# Design review: a nanobody against an SP-RING-type domain

The surface this nanobody covered, on a metazoan SP-RING-type domain-containing protein, combined a helix bearing leucines and glutamines, a loop of hydrophobic and acidic residues, and a tryptophan on another helix.

Target sequence: KRWFQSNNDDSIQQTGILVSLKCPITFKRIQLPARGADCKHIQCFDLQSYLQLNCDRGTWRCPVCNNSAQLEGLEVDQYIWGILSGVNNNKMEVEEITIDPSANWKAHSRETDEEASLSSF

Starting nanobody: QVQLQESGGGLVQAGGSLRLSCAVSGSILRILMADWYRQAPGKQRELVASLGTFDRTNYADSVKGRFTITRDNAKNTVYLQMNSLKPEDTAVYYCHALAVVLTRSGKLSHYWGQGTQVTVSS

Structure prediction before any mutation:
């Protein structure tokens, strides 16, 4: 939603943004999707995995964009969290999704099969 | 509003046990980390036990083997089981939590309780 507005004003340079539901730290399903305050991307990392990575001796850098992502600036993305909850509740084997400018999403697959769900949160 | 409320403190004889509870109320999504601190009269506040992400625990050397920190996510409550209590454990015990609150952005915030007195007599 706001990511399309902040990154691109043209009406259709992208029909949708590809977003992974897997954490770039662990390569496992994100449980609590988070970003830092300075991140300029929709892609999230898993909050608890990020905290575990940084608790002892961490640089506190976003694994997606390498911007500073200090503890006090971390935020859970409630839109992506809603999507993950829906995917998990329906036991869908979805690793990536496409999000369009209207904030609708669908499962991404190699064959562009029928989406697992269209949901509004 | 999110609030932490400690309970379970009181007077106990040396060698006894207490279980402190820290209940988190309000619109909270998840407790991510929790700690127990204590402050004895005339001393600095010290970390006693911590419960990190994925329930990793750490303890101050002075309580290792005697105290256990746990939590119950269904009740949004953190516990400190204190066994083999000594007069040196006399202090006000404070609960601290790092938690996610359901707001417009889902920010992480630190929350503190007001403390509960534990007194261990000889």
């Amino acid at each position: 939603k706001r990511w399309f507005q902040s990154n691109n004003d043209d009406s259709i340079q992208q029909t949708g943004i590809l977003v992974s539901l897997k954490c770039p730290i662990t390569f496992k399903r994100i449980q609590l999707p988070a970003r830092g305050a300075d991140c300029k991307h929709i892609q999230c990392f898993d909050l608890q995995s990020y905290l575990q990575l940084n608790c002892d001796r961490g640089t506190w850098r976003c694994p997606v964009c390498n911007n500073s992502a200090q503890l006090e600036g971390l935020e859970v993305d409630q839109y992506i969290w809603g999507i993950l909850s829906g995917v998990n509740n329906n036991k869908m084997e979805v690793e990536e999704i496409t999000i369009d400018p209207s904030a609708n999403w669908k499962a991404h697959s190699r064959e562009t099969d029928e989406e697992a769900s269209l949901s509004s949160f | 509003q999110v609030q932490l409320q400690e309970s379970g403190g009181g007077l106990v004889q040396a060698g006894g046990s207490l279980r402190l509870s820290c209940a988190v109320s309000g619109s909270i999504l998840r407790i991510l980390m929790a700690d127990w601190y204590r402050q004895a009269p005339g001393k600095q506040r010290e970390l006693v036990a911590s419960l990190g992400t994925f329930d990793r625990t750490n303890y101050a050397d002075s309580v290792k083997g005697r105290f256990t920190i746990t939590r119950d996510n269904a009740k949004n409550t953190v516990y400190l089981q204190m066994n083999s209590l000594k007069p040196e454990d006399t202090a006000v015990y404070y609960c601290h939590a790092l938690a996610v609150v359901l707001t417009r952005s889902g920010k992480l915030s630190h929350y503190w309780g007001q403390g509960t007195q534990v007194t261990v007599s000889s």

At the start, CDR1 and CDR2 lay against the helix spanning target L47 to C55, CDR1 also reached target L32 and W81, and CDR3 followed target L71 to Q78. Numbering is sequential along each chain and follows no antibody scheme.

Every structure and outcome here reflects a prediction model's view of the interface, not a laboratory measurement. Each mutant was made from, and compared with, the best nanobody so far, called the reference.

## 1. F54R+L98Y+L108Y

Binder F54 lay against target Q48, S49 and Q52, while L98 touched target L71 and L108 touched target L47 and L74. With these changes, predicted affinity fell sharply. No reliable pose emerged, so the cause was unclear, though the tyrosines may have crowded the target's leucines.

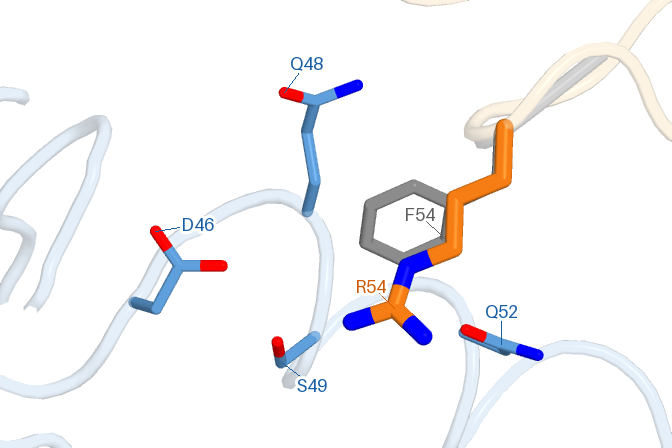
F54R overlaid on the reference's pose near target D46, Q48, S49 and Q52, with the old side chain gray, the new one orange and target residues blue. Each close-up shows one of several predicted models, with close polar atoms joined by dashes; some don't hold up in repeat predictions, and the text doesn't count them.

## 2. T53P

Binder T53 touched target Q48 and L51. Predicted binding after T53P was stronger, and this mutant became the reference. Proline kept both contacts and added target Q52, perhaps because its ring fitted the helix and stiffened CDR2.

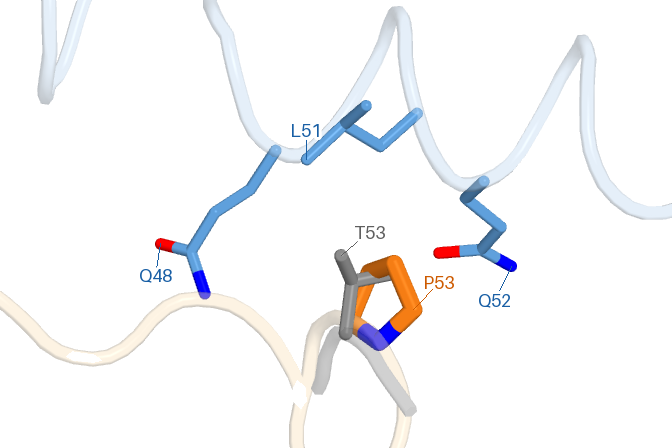
T53P beside target Q48, L51 and Q52.

## 3. F54I

The ring of binder F54 spanned target Q48, S49 and Q52. The mutant's computed affinity was lower than the reference's. Isoleucine retained only target Q52, although binder P53 gained a backbone hydrogen bond to target Q48. A flat ring probably covered this polar stretch better than a shorter, branched chain.

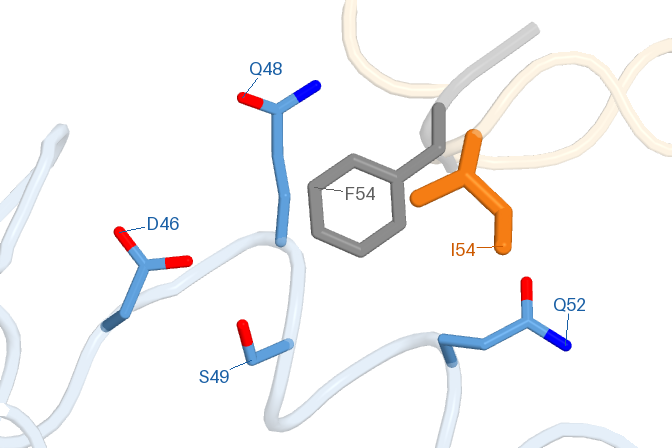
F54I beside target D46, Q48, S49 and Q52.

## 4. P53V+V100M

Binder P53 rested on target Q48, L51 and Q52, and V100 on target V76. There was reason to expect much weaker binding from this pair. The mutant could not be placed with confidence, and either lost proline rigidity or methionine's length might have been responsible.

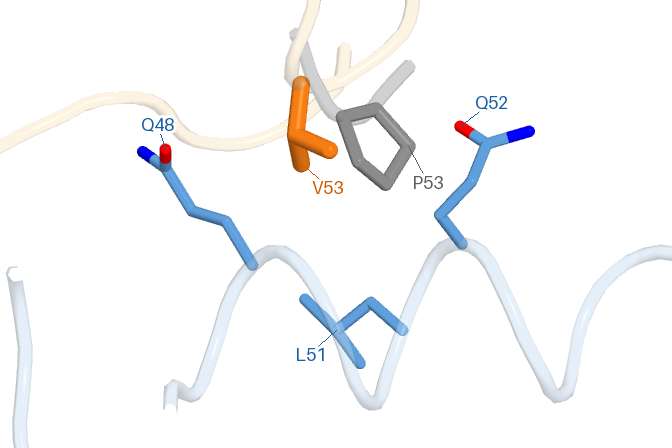
P53V beside target Q48, L51 and Q52.

## 5. L32I+P53S+R56K

Binder L32 touched target L47 and L51, P53 sat on the same helix, and R56 formed a salt bridge with target D56. The modelled interface after these changes was far less stable. Its contacts were too uncertain to interpret, though proline's removal was again a suspect.

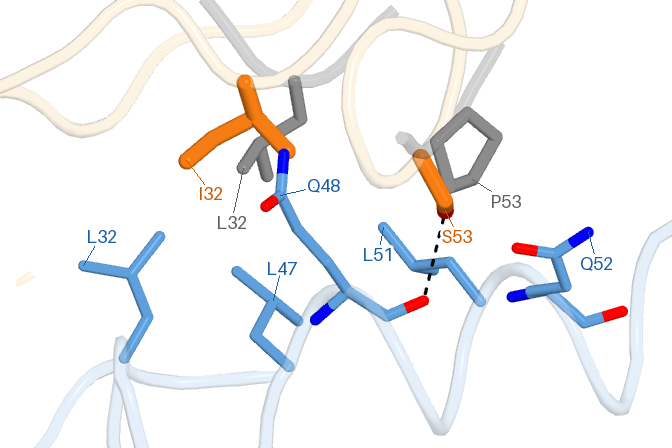
P53S and L32I with target L32, L47, Q48, L51 and Q52.

## 6. G52L+G106L

Binder G52 had no consistent contact, while G106 shared a backbone hydrogen bond with target V76. Relative to the reference, the pair strengthened the predicted association and was carried forward.

L106 kept that bond and added side-chain contacts with target V76, Q78 and W81, whereas L52 still found no steady partner. Nearby packing shifted, and binder R56 lost its salt bridge. Burial of L106 was the likelier source of the gain, though it was not tested alone.

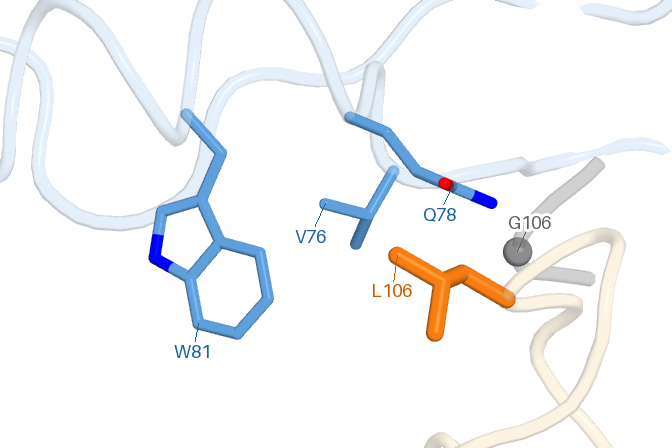
G106L beside target V76, Q78 and W81.

## 7. V100I+S105R

Binder V100 touched target V76, and S105 grazed target E75, V76 and Q78. With both changes, predicted affinity was roughly preserved, and the reference stood. I100 also reached target L47, and R105 formed a salt bridge with target E75. Losses elsewhere, including binder L108's contacts with target L51 and L71, may have offset these gains.

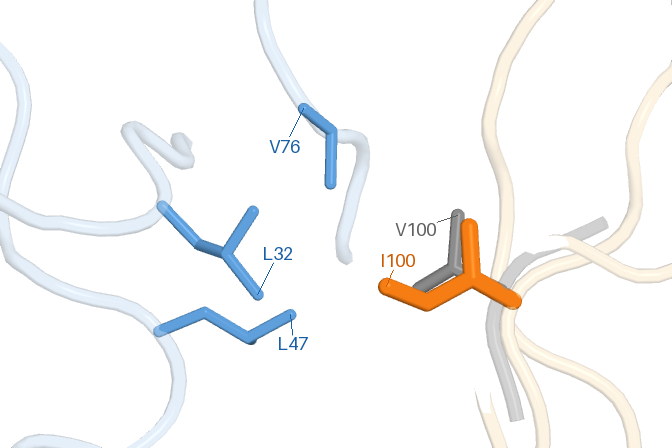
V100I beside target L32, L47 and V76.

## 8. L98A+T103G+L108V

Binder L98 and L108 both touched target L51 and L71, L108 also held target L74, and T103 skimmed target Q78. Modelled binding after these changes was stronger, making this the new reference.

V108 nestled among target L47, L71 and L74, keeping a backbone bond to L74 and adding one to G73. Binder S109 gained a hydrogen bond to target E72, while A98 and G103 made little or no contact. Smaller side chains plausibly let CDR3 settle closer, but no single change could be credited.

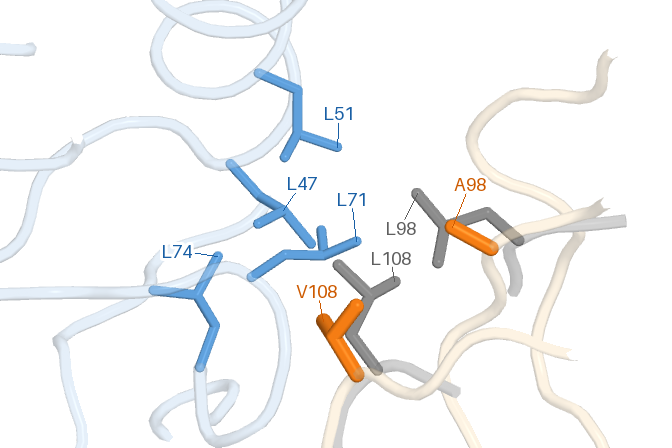
L108V and L98A with target L47, L51, L71 and L74.

## 9. L52Y+F54Y

Binder L52 brushed target C55, and F54 covered target Q48, S49 and Q52. This mutant's predicted affinity was lower than the reference's. Y52 leaned on target C55, but Y54 lost target S49 and binder P53 lost target Q52. The extra bulk may have shifted CDR2 on the helix.

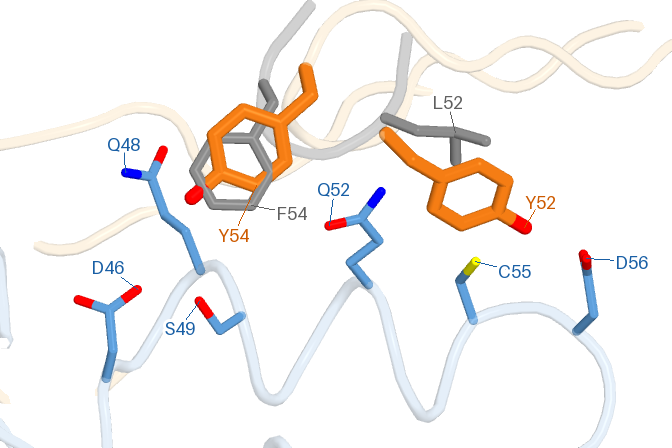
F54Y and L52Y with target D46, Q48, S49, Q52, C55 and D56.

## 10. V108M

Binder V108 sat among target L47, L71 and L74, with backbone bonds to target G73 and L74. Methionine here was expected to make binding much weaker. No dependable pose remained. Since leucine and valine had both fitted, the site probably could not accommodate a longer, unbranched chain.

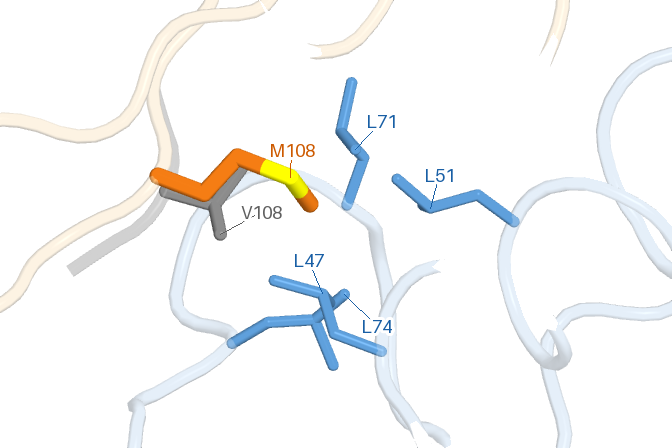
V108M overlaid on the reference's pose near target L47, L51, L71 and L74.

## 11. F54H+L106E

Binder F54 contacted target Q48, S49 and Q52, and L106 contacted target V76, Q78 and W81. The computed interface afterward was far less stable, with no trustworthy arrangement. Burying a charge against valine and tryptophan was a plausible cost, although histidine may also have contributed.

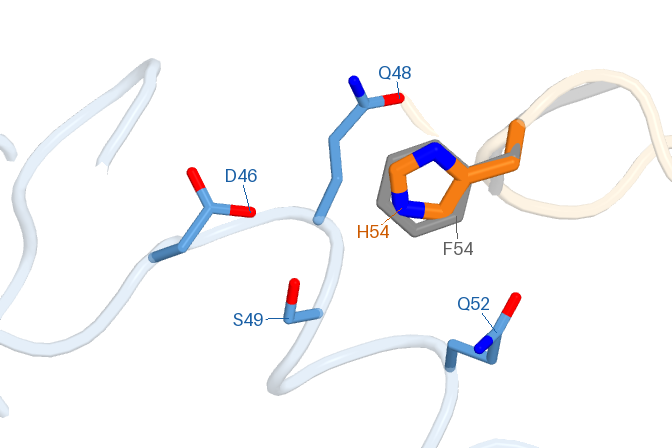
F54H overlaid on the reference's pose near target D46, Q48, S49 and Q52.

## 12. S109G+H110A

Binder S109 hydrogen-bonded to target E72, and H110 touched target L71. The pair strengthened the modelled association and entered the reference. A110 lay against target E72 and made a backbone hydrogen bond to it, while G109 only grazed it and binder V108 lost its bond to target G73. Trimming side chains may again have eased the backbone's approach.

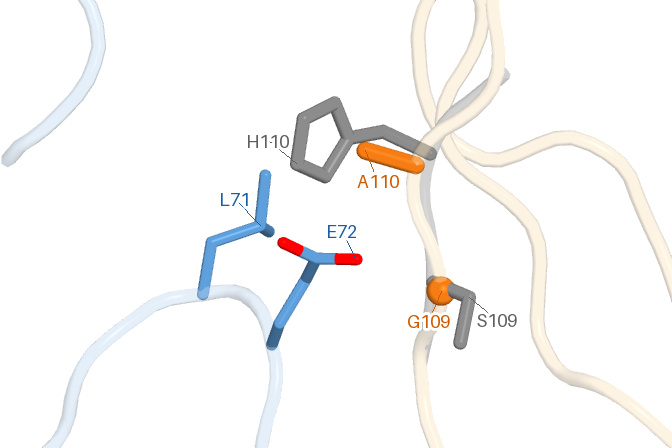
H110A and S109G with target L71 and E72.

## 13. L29V

Binder L29 rested on target W81. With valine there, predicted affinity was essentially preserved, and the change was not kept. V29 touched the same ring, suggesting that either aliphatic side chain sufficed.

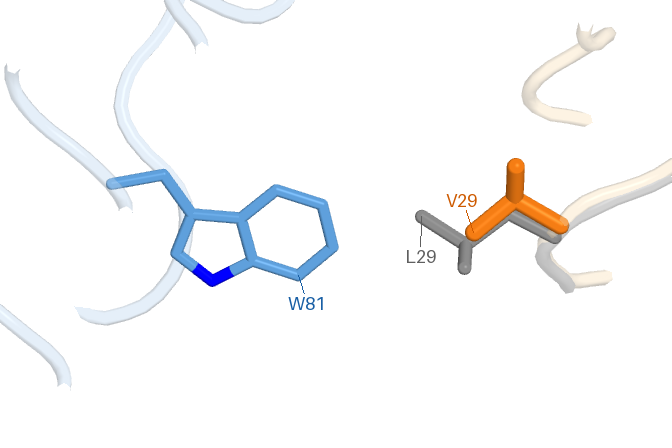
L29V beside target W81.

## 14. R30L

Binder R30 lay against target L32. Computed binding after R30L was about the same, leaving the reference in place. Leucine scarcely reached target L32, so that contact probably contributed little.

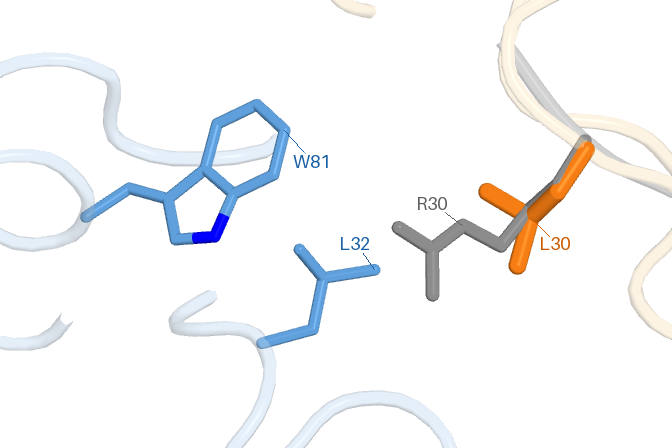
R30L beside target L32 and W81.

## 15. L52G+K107R

Binder L52 skimmed target C55, and K107 lay along target E75. The mutant's predicted affinity was similar to the reference's, and neither change was kept. R107 formed a salt bridge with target E75, G52 had no steady contact, and binder R56 lost a hydrogen bond to target Q52. Tolerance of glycine's return suggested that G106L had driven mutant 6, unless arginine masked a loss.

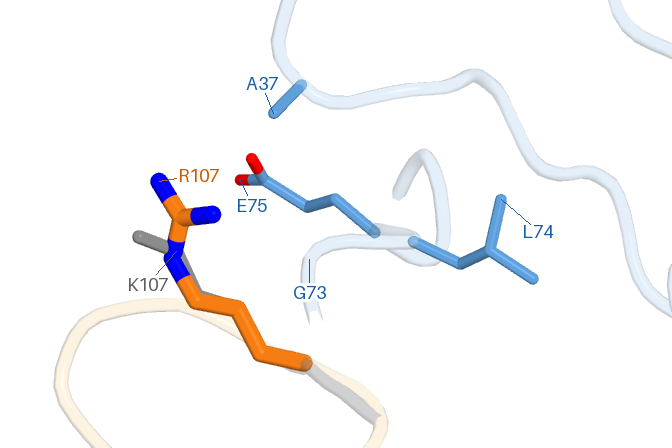
K107R beside target A37, G73, L74 and E75.

## 16. L32M+S105E

Binder L32 touched target L47 and L51, and S105 touched target E75. Binding was expected to be neither appreciably stronger nor weaker, so the reference stayed. M32 added target Q48, while E105 put a negative charge near target E75. Solvent exposure or new backbone bonds elsewhere may have softened the repulsion's cost.

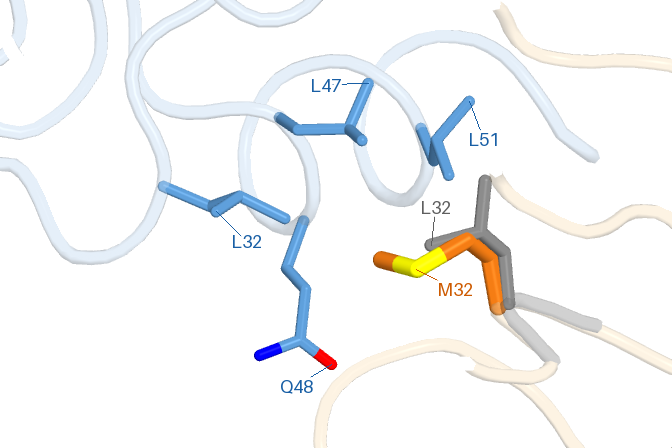
Binder L32M beside target L32, L47, Q48 and L51.

## 17. R56H

Binder R56 lay against target Q52 and hydrogen-bonded to it. The modelled interface after R56H was about as stable as before, and arginine was retained. Histidine kept only the hydrogen bond, implying that the packing mattered little.

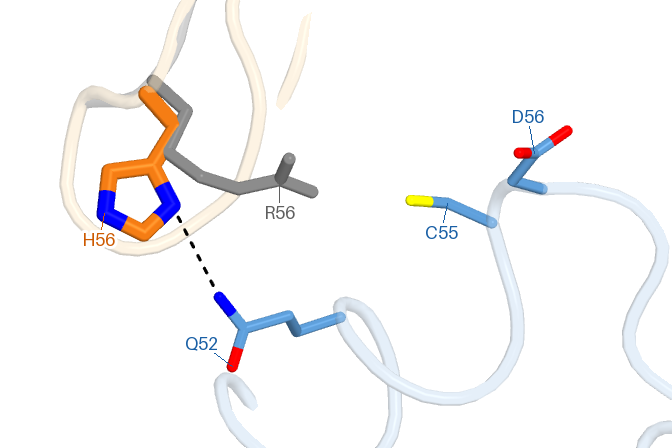
R56H beside target Q52, C55 and D56.

## 18. M33I+V108W

Binder M33 touched target L51 and L71, and V108 touched target L47, L71 and L74. Relative to the reference, the pair greatly weakened the predicted association and left no credible pose. Tryptophan probably overfilled the site that had rejected methionine, though M33I was not tested separately.

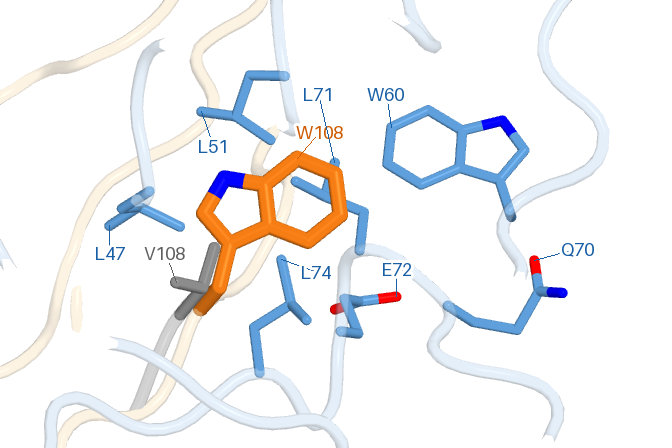
V108W overlaid on the reference's pose near target L47, L51, W60, Q70, L71, E72 and L74.

## What this target wants from a binder

The best design was mutant 12, predicted to bind far better than the start. It carried G52L+T53P+L98A+T103G+G106L+L108V+S109G+H110A.

Final nanobody: QVQLQESGGGLVQAGGSLRLSCAVSGSILRILMADWYRQAPGKQRELVASLLPFDRTNYADSVKGRFTITRDNAKNTVYLQMNSLKPEDTAVYYCHAAAVVLGRSLKVGAYWGQGTQVTVSS

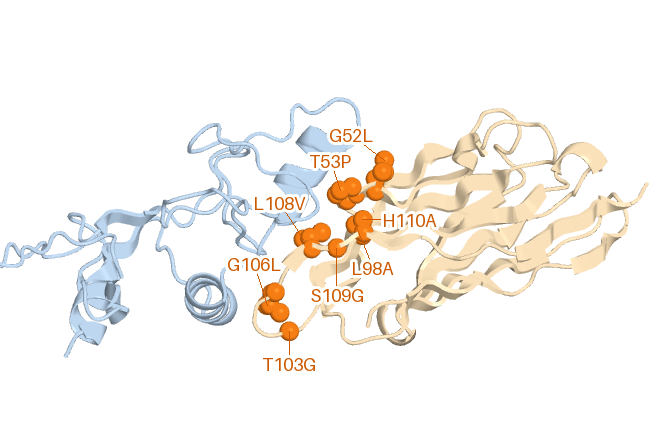
The final complex, with the target pale blue, the binder pale orange and side chains that differ from the start as orange spheres.

The predictions favored a CDR3 that hydrogen-bonded along target E72, L74 and V76. This went with leucine at binder 106, against target V76, Q78 and W81, and a compact, branched side chain at binder 108, among the target's leucines. Small residues at binder 98, 103, 109 and 110 were favored in groups, so their individual worth remained unknown. Against the helix at target Q48 to Q52, the predictions preferred proline at binder 53 and phenylalanine at 54.

Binder positions 29, 30, 56, 105 and 107 tolerated substitution, and mutants with new salt bridges to target E75 brought no net predicted gain. The predictions argued against long or aromatic side chains at binder 108 and against replacing F54. On the weaker evidence of combined changes, they also argued against removing P53 or placing a negative charge at 106.